# Fitting a minibinder to a surface of mixed chemistry

How does a small protein grip a surface where oily side chains sit right beside charged ones? Covering nonpolar groups is favorable, but burying a charge without a partner is costly. That is the problem posed by a mostly helical site on our target, the bacterial DNA protection during starvation protein.

Here is the target: MATVSYPETARFLNEYLADLSVLYQKLRSFHWNVEGPVFFTLHAKTEEYYDEVAEEIDEVAERILMIGSRPVSTLKEYLERASLKEAPAKAYRAEEIVGHLVQDFSTLVEALHRGIAVAEKEGDPGTVDLLTGSLQRYEKELWMLKSFSA

And here is our 70-residue starting binder: GLTPREVVELSDEYFRLKEASGGRDRALIDAASRVAWRGMRAAKESPELAPVLDAAFEVNYLAAKRRRRQ

Predicted complex (target, then binder):
Amino acid sequence: MATVSYPETARFLNEYLADLSVLYQKLRSFHWNVEGPVFFTLHAKTEEYYDEVAEEIDEVAERILMIGSRPVSTLKEYLERASLKEAPAKAYRAEEIVGHLVQDFSTLVEALHRGIAVAEKEGDPGTVDLLTGSLQRYEKELWMLKSFSA
Amino acid sequence: GLTPREVVELSDEYFRLKEASGGRDRALIDAASRVAWRGMRAAKESPELAPVLDAAFEVNYLAAKRRRRQ
Repeated sequence: MATVSYPETARFLNEYLADLSVLYQKLRSFHWNVEGPVFFTLHAKTEEYYDEVAEEIDEVAERILMIGSRPVSTLKEYLERASLKEAPAKAYRAEEIVGHLVQDFSTLVEALHRGIAVAEKEGDPGTVDLLTGSLQRYEKELWMLKSFSA
Repeated sequence: GLTPREVVELSDEYFRLKEASGGRDRALIDAASRVAWRGMRAAKESPELAPVLDAAFEVNYLAAKRRRRQ
């Protein structure tokens, strides 16, 4: 089966993959470093999140390959391409973790809207479908995170 | 607000839904997420519930980890 080339979609997917890779490590840090009330709930919840992000990382990297490009695969390139910022290694209380996640999930939602538009313009419905699924998941979690903060 | 018993039930429900989802059933994953955040909101609003939620989650979380370690 011939590989279809979608260069702007591949460029977006690599930037998104970098963001997911930074988010993955941030979630692991929060999982390790959460302190205070509701520790085990957030310990479990951050693990759920990073397991889901790890699956999404694999899906995105494989989609890049399917459309004929090569996924960025080094920590250096992830940090260079990501718009998400790392968080310092320190103790975190629940409200601080939620604040970070509201910000990061909002950044991903904005990126996903842009990526869907790019994939639509290039005629890549497989990538539109993939990113739409991600968008819905982050929108639902963002709504719940904001409800906690209210 | 929720009672201590209801908070324990939320913890049990979260882990039951997560297991039933197999990590793939989106509706069950979403339901589990709603349950976890409901428990955390209850603990925020009624701080005496936080240790109840933590104890329940500790038991269920450690049991789930042991089932996954093969």

Every structure and binding outcome here is a computed prediction, untested by experiment.

At the start, binder helix 1 reaches target E48, helix 2 lies against target K45, M144 and F148, and helix 3 runs from target V38 to E47. Each mutant makes two replacements in the best binder so far, which we call the current lead.

## 1. M40H and E58L

Relative to the starting design, M40H with E58L seems to strongly disfavor predicted complex formation. Originally, binder M40 nestles among target T41, L42 and F148, while binder E58 rests on target F40. The mutant cannot be placed reliably, so we can only suspect that polar histidine suits methionine's oily surroundings poorly.

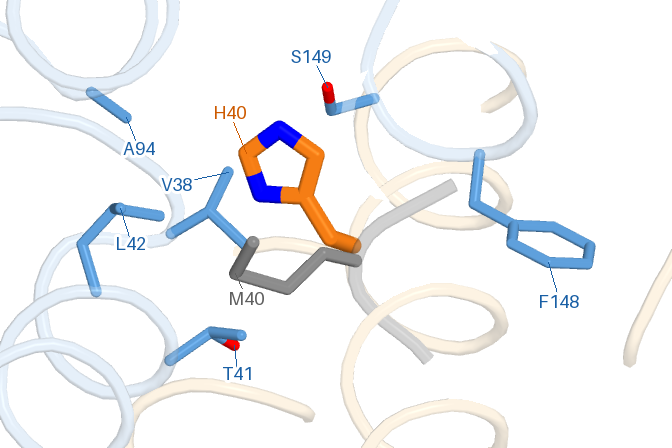
M40H beside target V38, T41, L42 and F148, with the old side chain gray, the new one orange and target residues blue. Each close-up shows one of several predicted models, with close polar atoms joined by dashes; only those that persist from model to model count as bonds in the text.

## 2. G23N and Y61I

According to the structural model, G23N with Y61I greatly decreases binding. Binder Y61, on helix 3, spans target F40, H43 and A44 and hydrogen-bonds to target E47. Isoleucine retains only F40, and binder K65 and R68 lose their salt bridges to E47. The binder's loop position 23 makes little contact either way, so tyrosine's loss is the likelier cause.

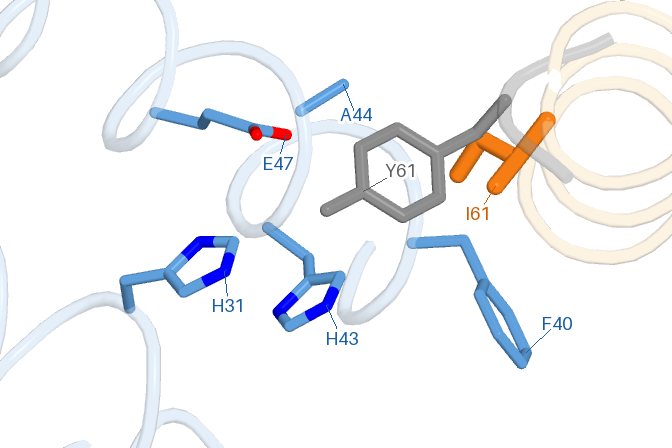
Y61I beside target F40, H43, A44 and E47.

## 3. P51V and L62H

The P51V and L62H mutant shows improved predicted binding and becomes the current lead. On binder helix 3, position 51 still has no lasting target contact, and H62 only grazes target F40. Binder D54 gains contact with target P37, but these small shifts leave the improvement unexplained.

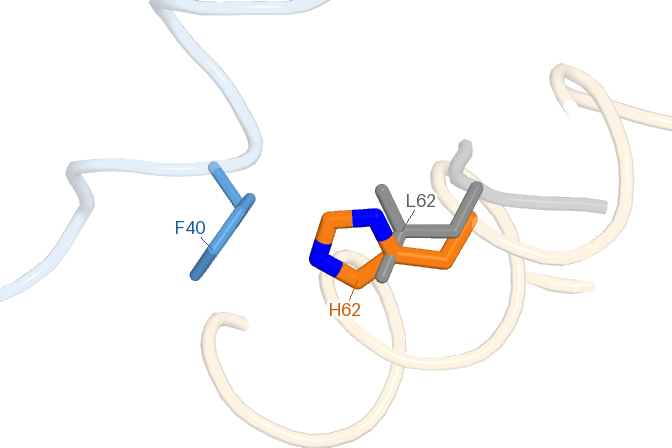
L62H beside target F40.

## 4. S33L and D54N

According to the prediction, S33L with D54N makes the binder much worse at holding the target. Binder S33, on helix 2, hydrogen-bonds to target K45 and E141. Leucine loses the E141 bond and presses against target K45, E48 and Y49, plausibly too polar a setting for it. Binder N54 keeps aspartate's bonds to the target backbone but lacks its charge, which may also matter.

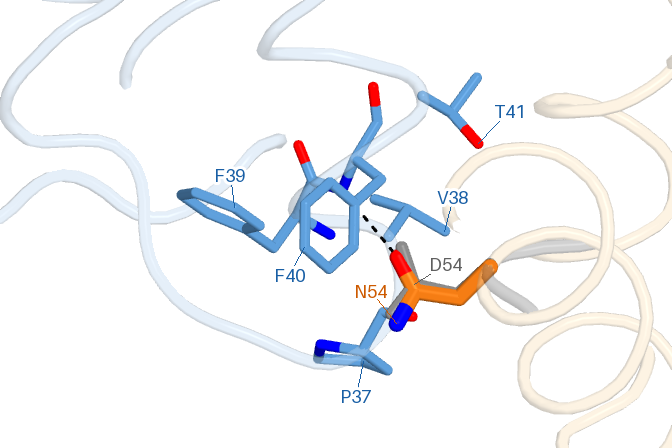
D54N beside target P37 through T41.

## 5. R34I and A50V

Relative to the current lead, R34I with A50V seems to disfavor the modelled complex heavily. Binder position 34, on helix 2, still touches target M144. On helix 3, binder V50 settles against target P37, which binder D54 leaves. The contacts do not explain so large a drop.

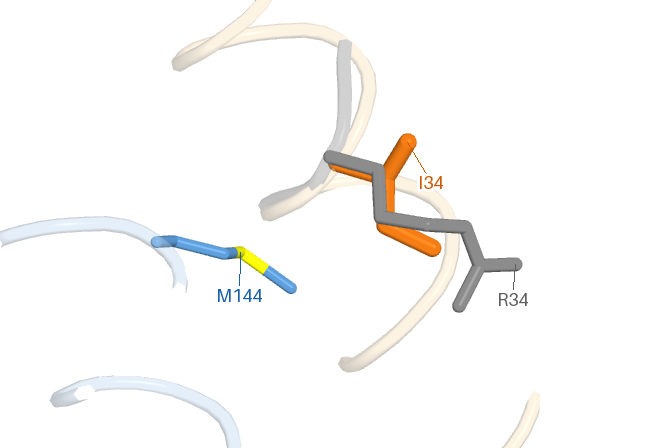
R34I beside target M144.

## 6. Y14L and R34L

In the structural model, Y14L with R34L sharply decreases binding. Binder L34 keeps target M144 and adds W143, but leucine at binder position 14 cannot make tyrosine's hydrogen bond to target E48. Binder S33 also loses its bond to target E141. The added nonpolar contact apparently fails to compensate.

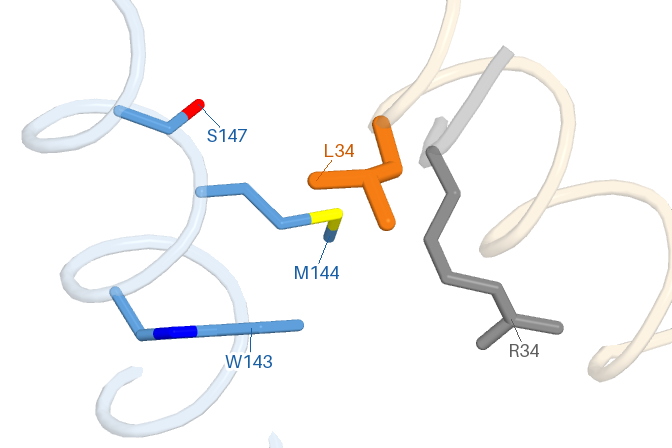
R34L beside target W143, M144 and S147.

## 7. K18M and R34E

The K18M and R34E mutant shows better computed binding, and we carry both forward. The partners are unchanged: binder position 18 meets target E48, and position 34 meets target M144. Trading positive charge for negative near target K140 may help, but we cannot credit either replacement alone.

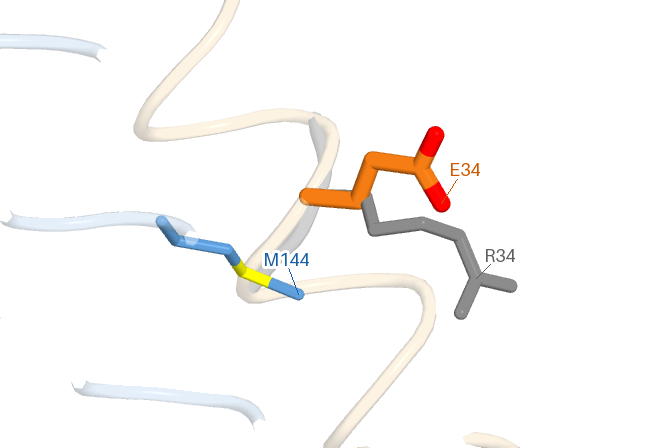
R34E beside target M144.

## 8. D30K and R41K

D30K with R41K is predicted to leave the binder far worse at holding the target. On helix 2, binder D30 forms a salt bridge with target K140, which lysine cannot do. Binder R41 hydrogen-bonds to target S147 and leans on F148, whereas K41 merely brushes them. Either loss could matter.

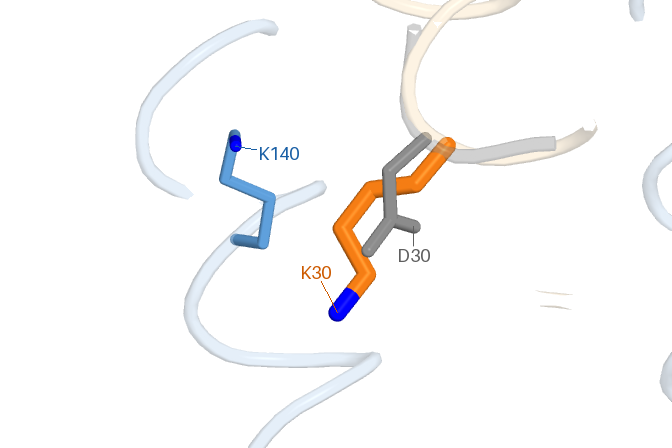
D30K beside target K140.

## 9. L53I and Y61T

Against the current lead, L53I with Y61T appears to make predicted complex formation much less favorable. Binder position 53 only skims target T41 in both designs. Threonine at binder position 61 loses all of tyrosine's contacts, including the bond to target E47, again suggesting that a short, branched side chain lacks the reach.

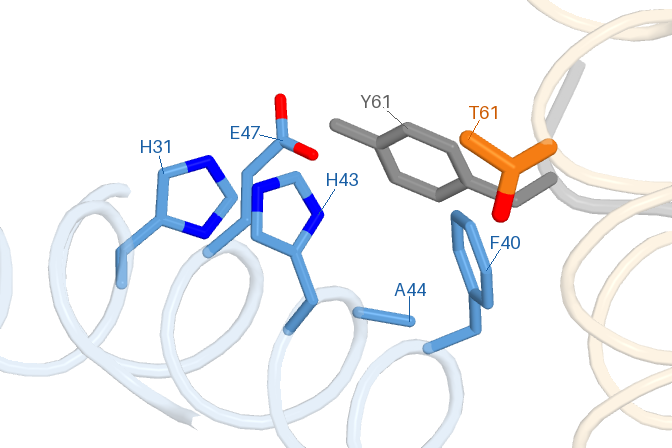
Y61T with target F40, H43, A44 and E47.

## 10. S33N and R41K

According to the model, S33N with R41K greatly weakens binding. Binder N33 keeps the hydrogen bonds to target K45 and E141, though its extra bulk may fit poorly. Binder K41 bonds to the backbone of target S147 but loses target F148. R41K has now appeared in two large drops, so we cannot simply blame asparagine.

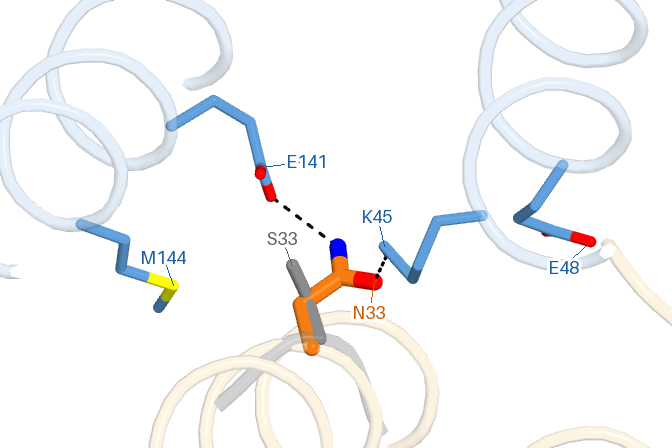
S33N beside target K45, E48, E141 and M144.

## 11. I29R and S33D

The I29R and S33D mutant shows greatly reduced predicted binding. Yet helix 2 gains salt bridges, from binder R29 to target E52 and from binder D33 to target K45. Serine's bond to target E141 disappears, and placing an acid near that glutamate may cost more than the bridges return.

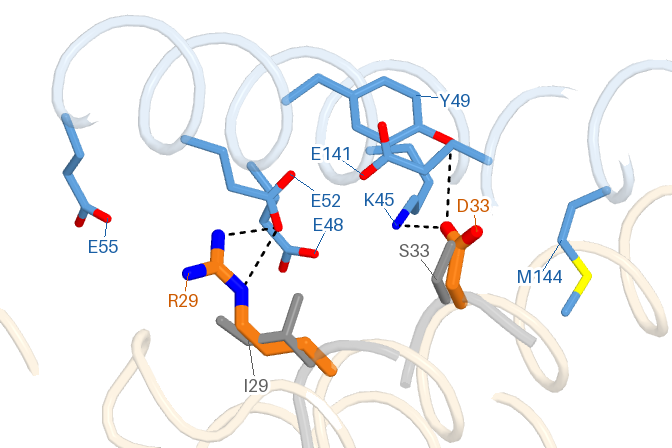
S33D and I29R among target K45, E48, E52 and E141.

## 12. I29V and F57V

By the prediction, I29V with F57V makes the binder far poorer at holding the target. Binder position 29 remains marginal. Binder F57, on helix 3, covers target F40, T41 and A44, while valine reaches only F40. Losing the ring's broad surface is the probable cause.

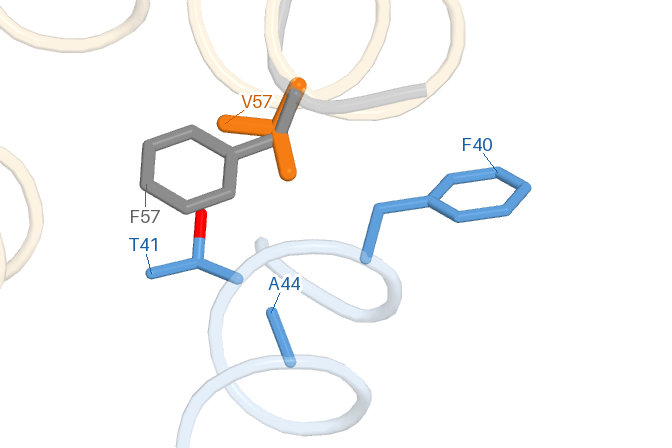
F57V beside target F40, T41 and A44.

## 13. A36F and V59R

Relative to the current lead, A36F with V59R seems to favor complex formation in the model, and we keep both. On helix 2, binder A36 touches only target K45, while phenylalanine extends to T41 and L42. Binder R59, like the valine before it, has no steady target partner, so the ring filling spare space is the likelier explanation. Meanwhile, the salt bridge to target K140 passes from binder D30 to E34.

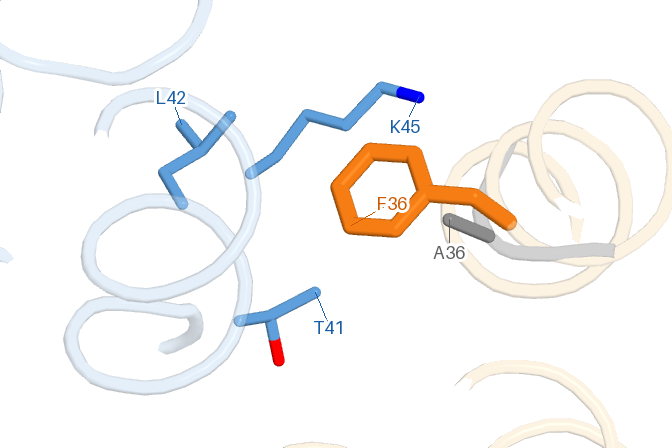
A36F beside target T41, L42 and K45.

## 14. F36Y and A50R

The structural model has F36Y with A50R decreasing binding. Binder Y36 gains a hydrogen bond to the backbone of target T41 but gives up target L42, and binder W37 loses target V98. Nonpolar fit may outweigh the new bond, although binder R50, now against target V38, could also contribute.

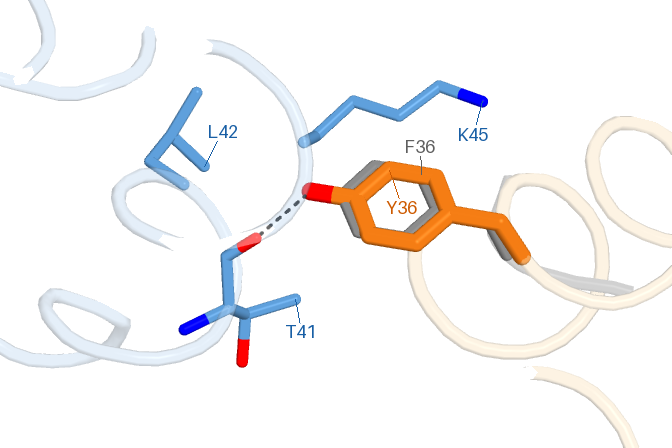
F36Y beside target T41, L42 and K45.

## 15. R26T and R68K

The R26T and R68K mutant shows essentially unchanged predicted binding, so the current lead stays. On helix 2, binder T26 removes a positive charge beside target R137, which now pairs with binder D30. On helix 3, binder K68 loses arginine's salt bridge to target E47. The effects may cancel.

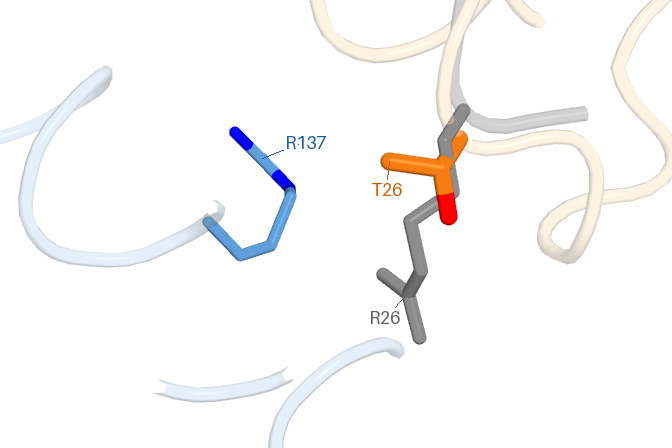
R26T beside target R137.

## 16. F15L and R26E

According to the prediction, F15L with R26E makes the binder worse at holding the target. Binder E26 turns repulsion from target R137 into a salt bridge. On helix 1, however, binder position 15 loses its faint contact with target A44, and binder Y14 its bond to target E48. The first of these hardly explains the drop, so perhaps phenylalanine also supports the binder's own fold.

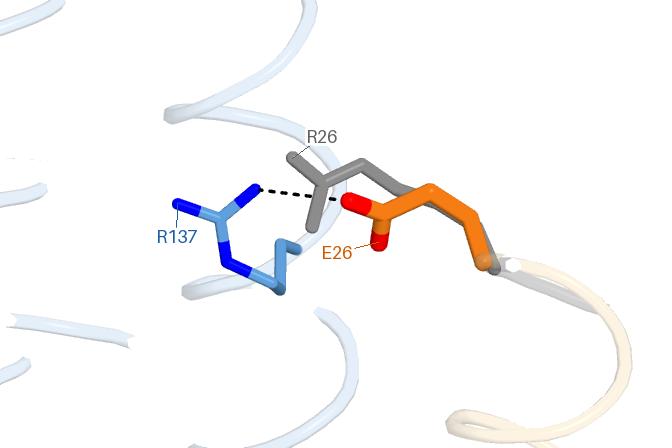
R26E beside target R137.

## 17. S33K and E58D

Compared with the current lead, S33K with E58D seems to strongly disfavor the predicted complex. Binder D58 still meets target F40, and binder K33 forms salt bridges with target E48, E52 and E141. But K33 also approaches the positive target K45, while binder F36 and W37 lose target L42 and V98, respectively. The long lysine may unsettle its neighbors.

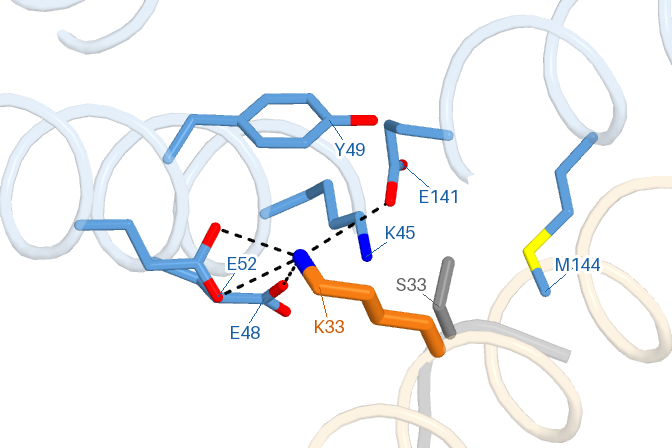
S33K among target K45, E48, E52 and E141.

## 18. E34D and E58M

According to the structural model, E34D with E58M leaves binding about the same, and neither is kept. Binder D34 preserves the salt bridge to target K140 while losing target M144, and binder M58 maintains contact with target F40. Charge may matter more than length at position 34.

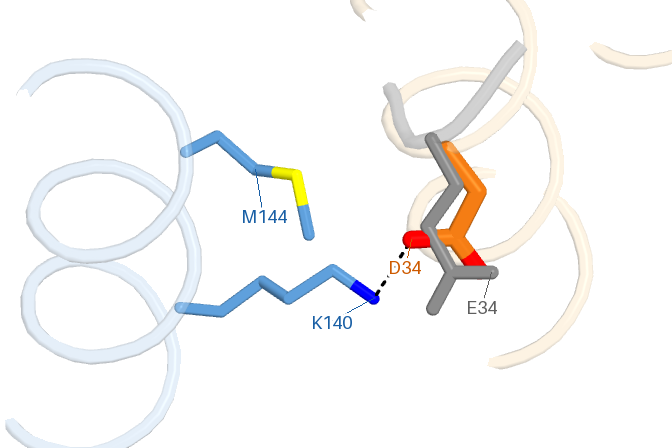
E34D beside target K140 and M144.

## What this target wants

The best design is mutant 13, which carries K18M, R34E, A36F, P51V, V59R and L62H. It is predicted to bind far better than the start, with a confidently modelled interface.

Its sequence is: GLTPREVVELSDEYFRLMEASGGRDRALIDAASEVFWRGMRAAKESPELAVVLDAAFERNYHAAKRRRRQ

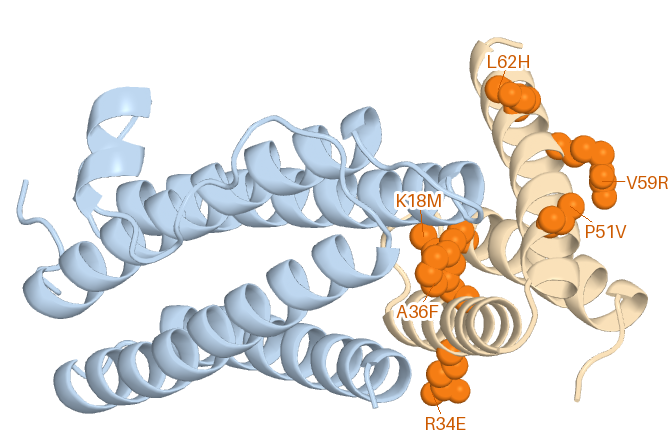
The final complex, with the target pale blue, the binder pale orange and side chains that differ from the start as orange spheres.

The predictions favor a large nonpolar core: binder F36, W37 and M40 together cover target L42, V98, M144 and F148, while binder F57 and Y61 lay their rings along target F40 to E47. Around that core, they favor a small serine at binder position 33 for target E141, an acid at 34 for target K140, tyrosine at 14 for target E48, and arginine at 41 for target S147 and F148. Binder D54 bonds to the target backbone from F39 to T41, and binder Y61, K65 and R68 share target E47.

Because replacements come in pairs, these individual preferences remain inferences. Still, the predictions argue against shrinking the binder's rings at 57 and 61, enlarging S33, or adding polarity at 36 and 40. They also caution against giving up a close fit for extra salt bridges.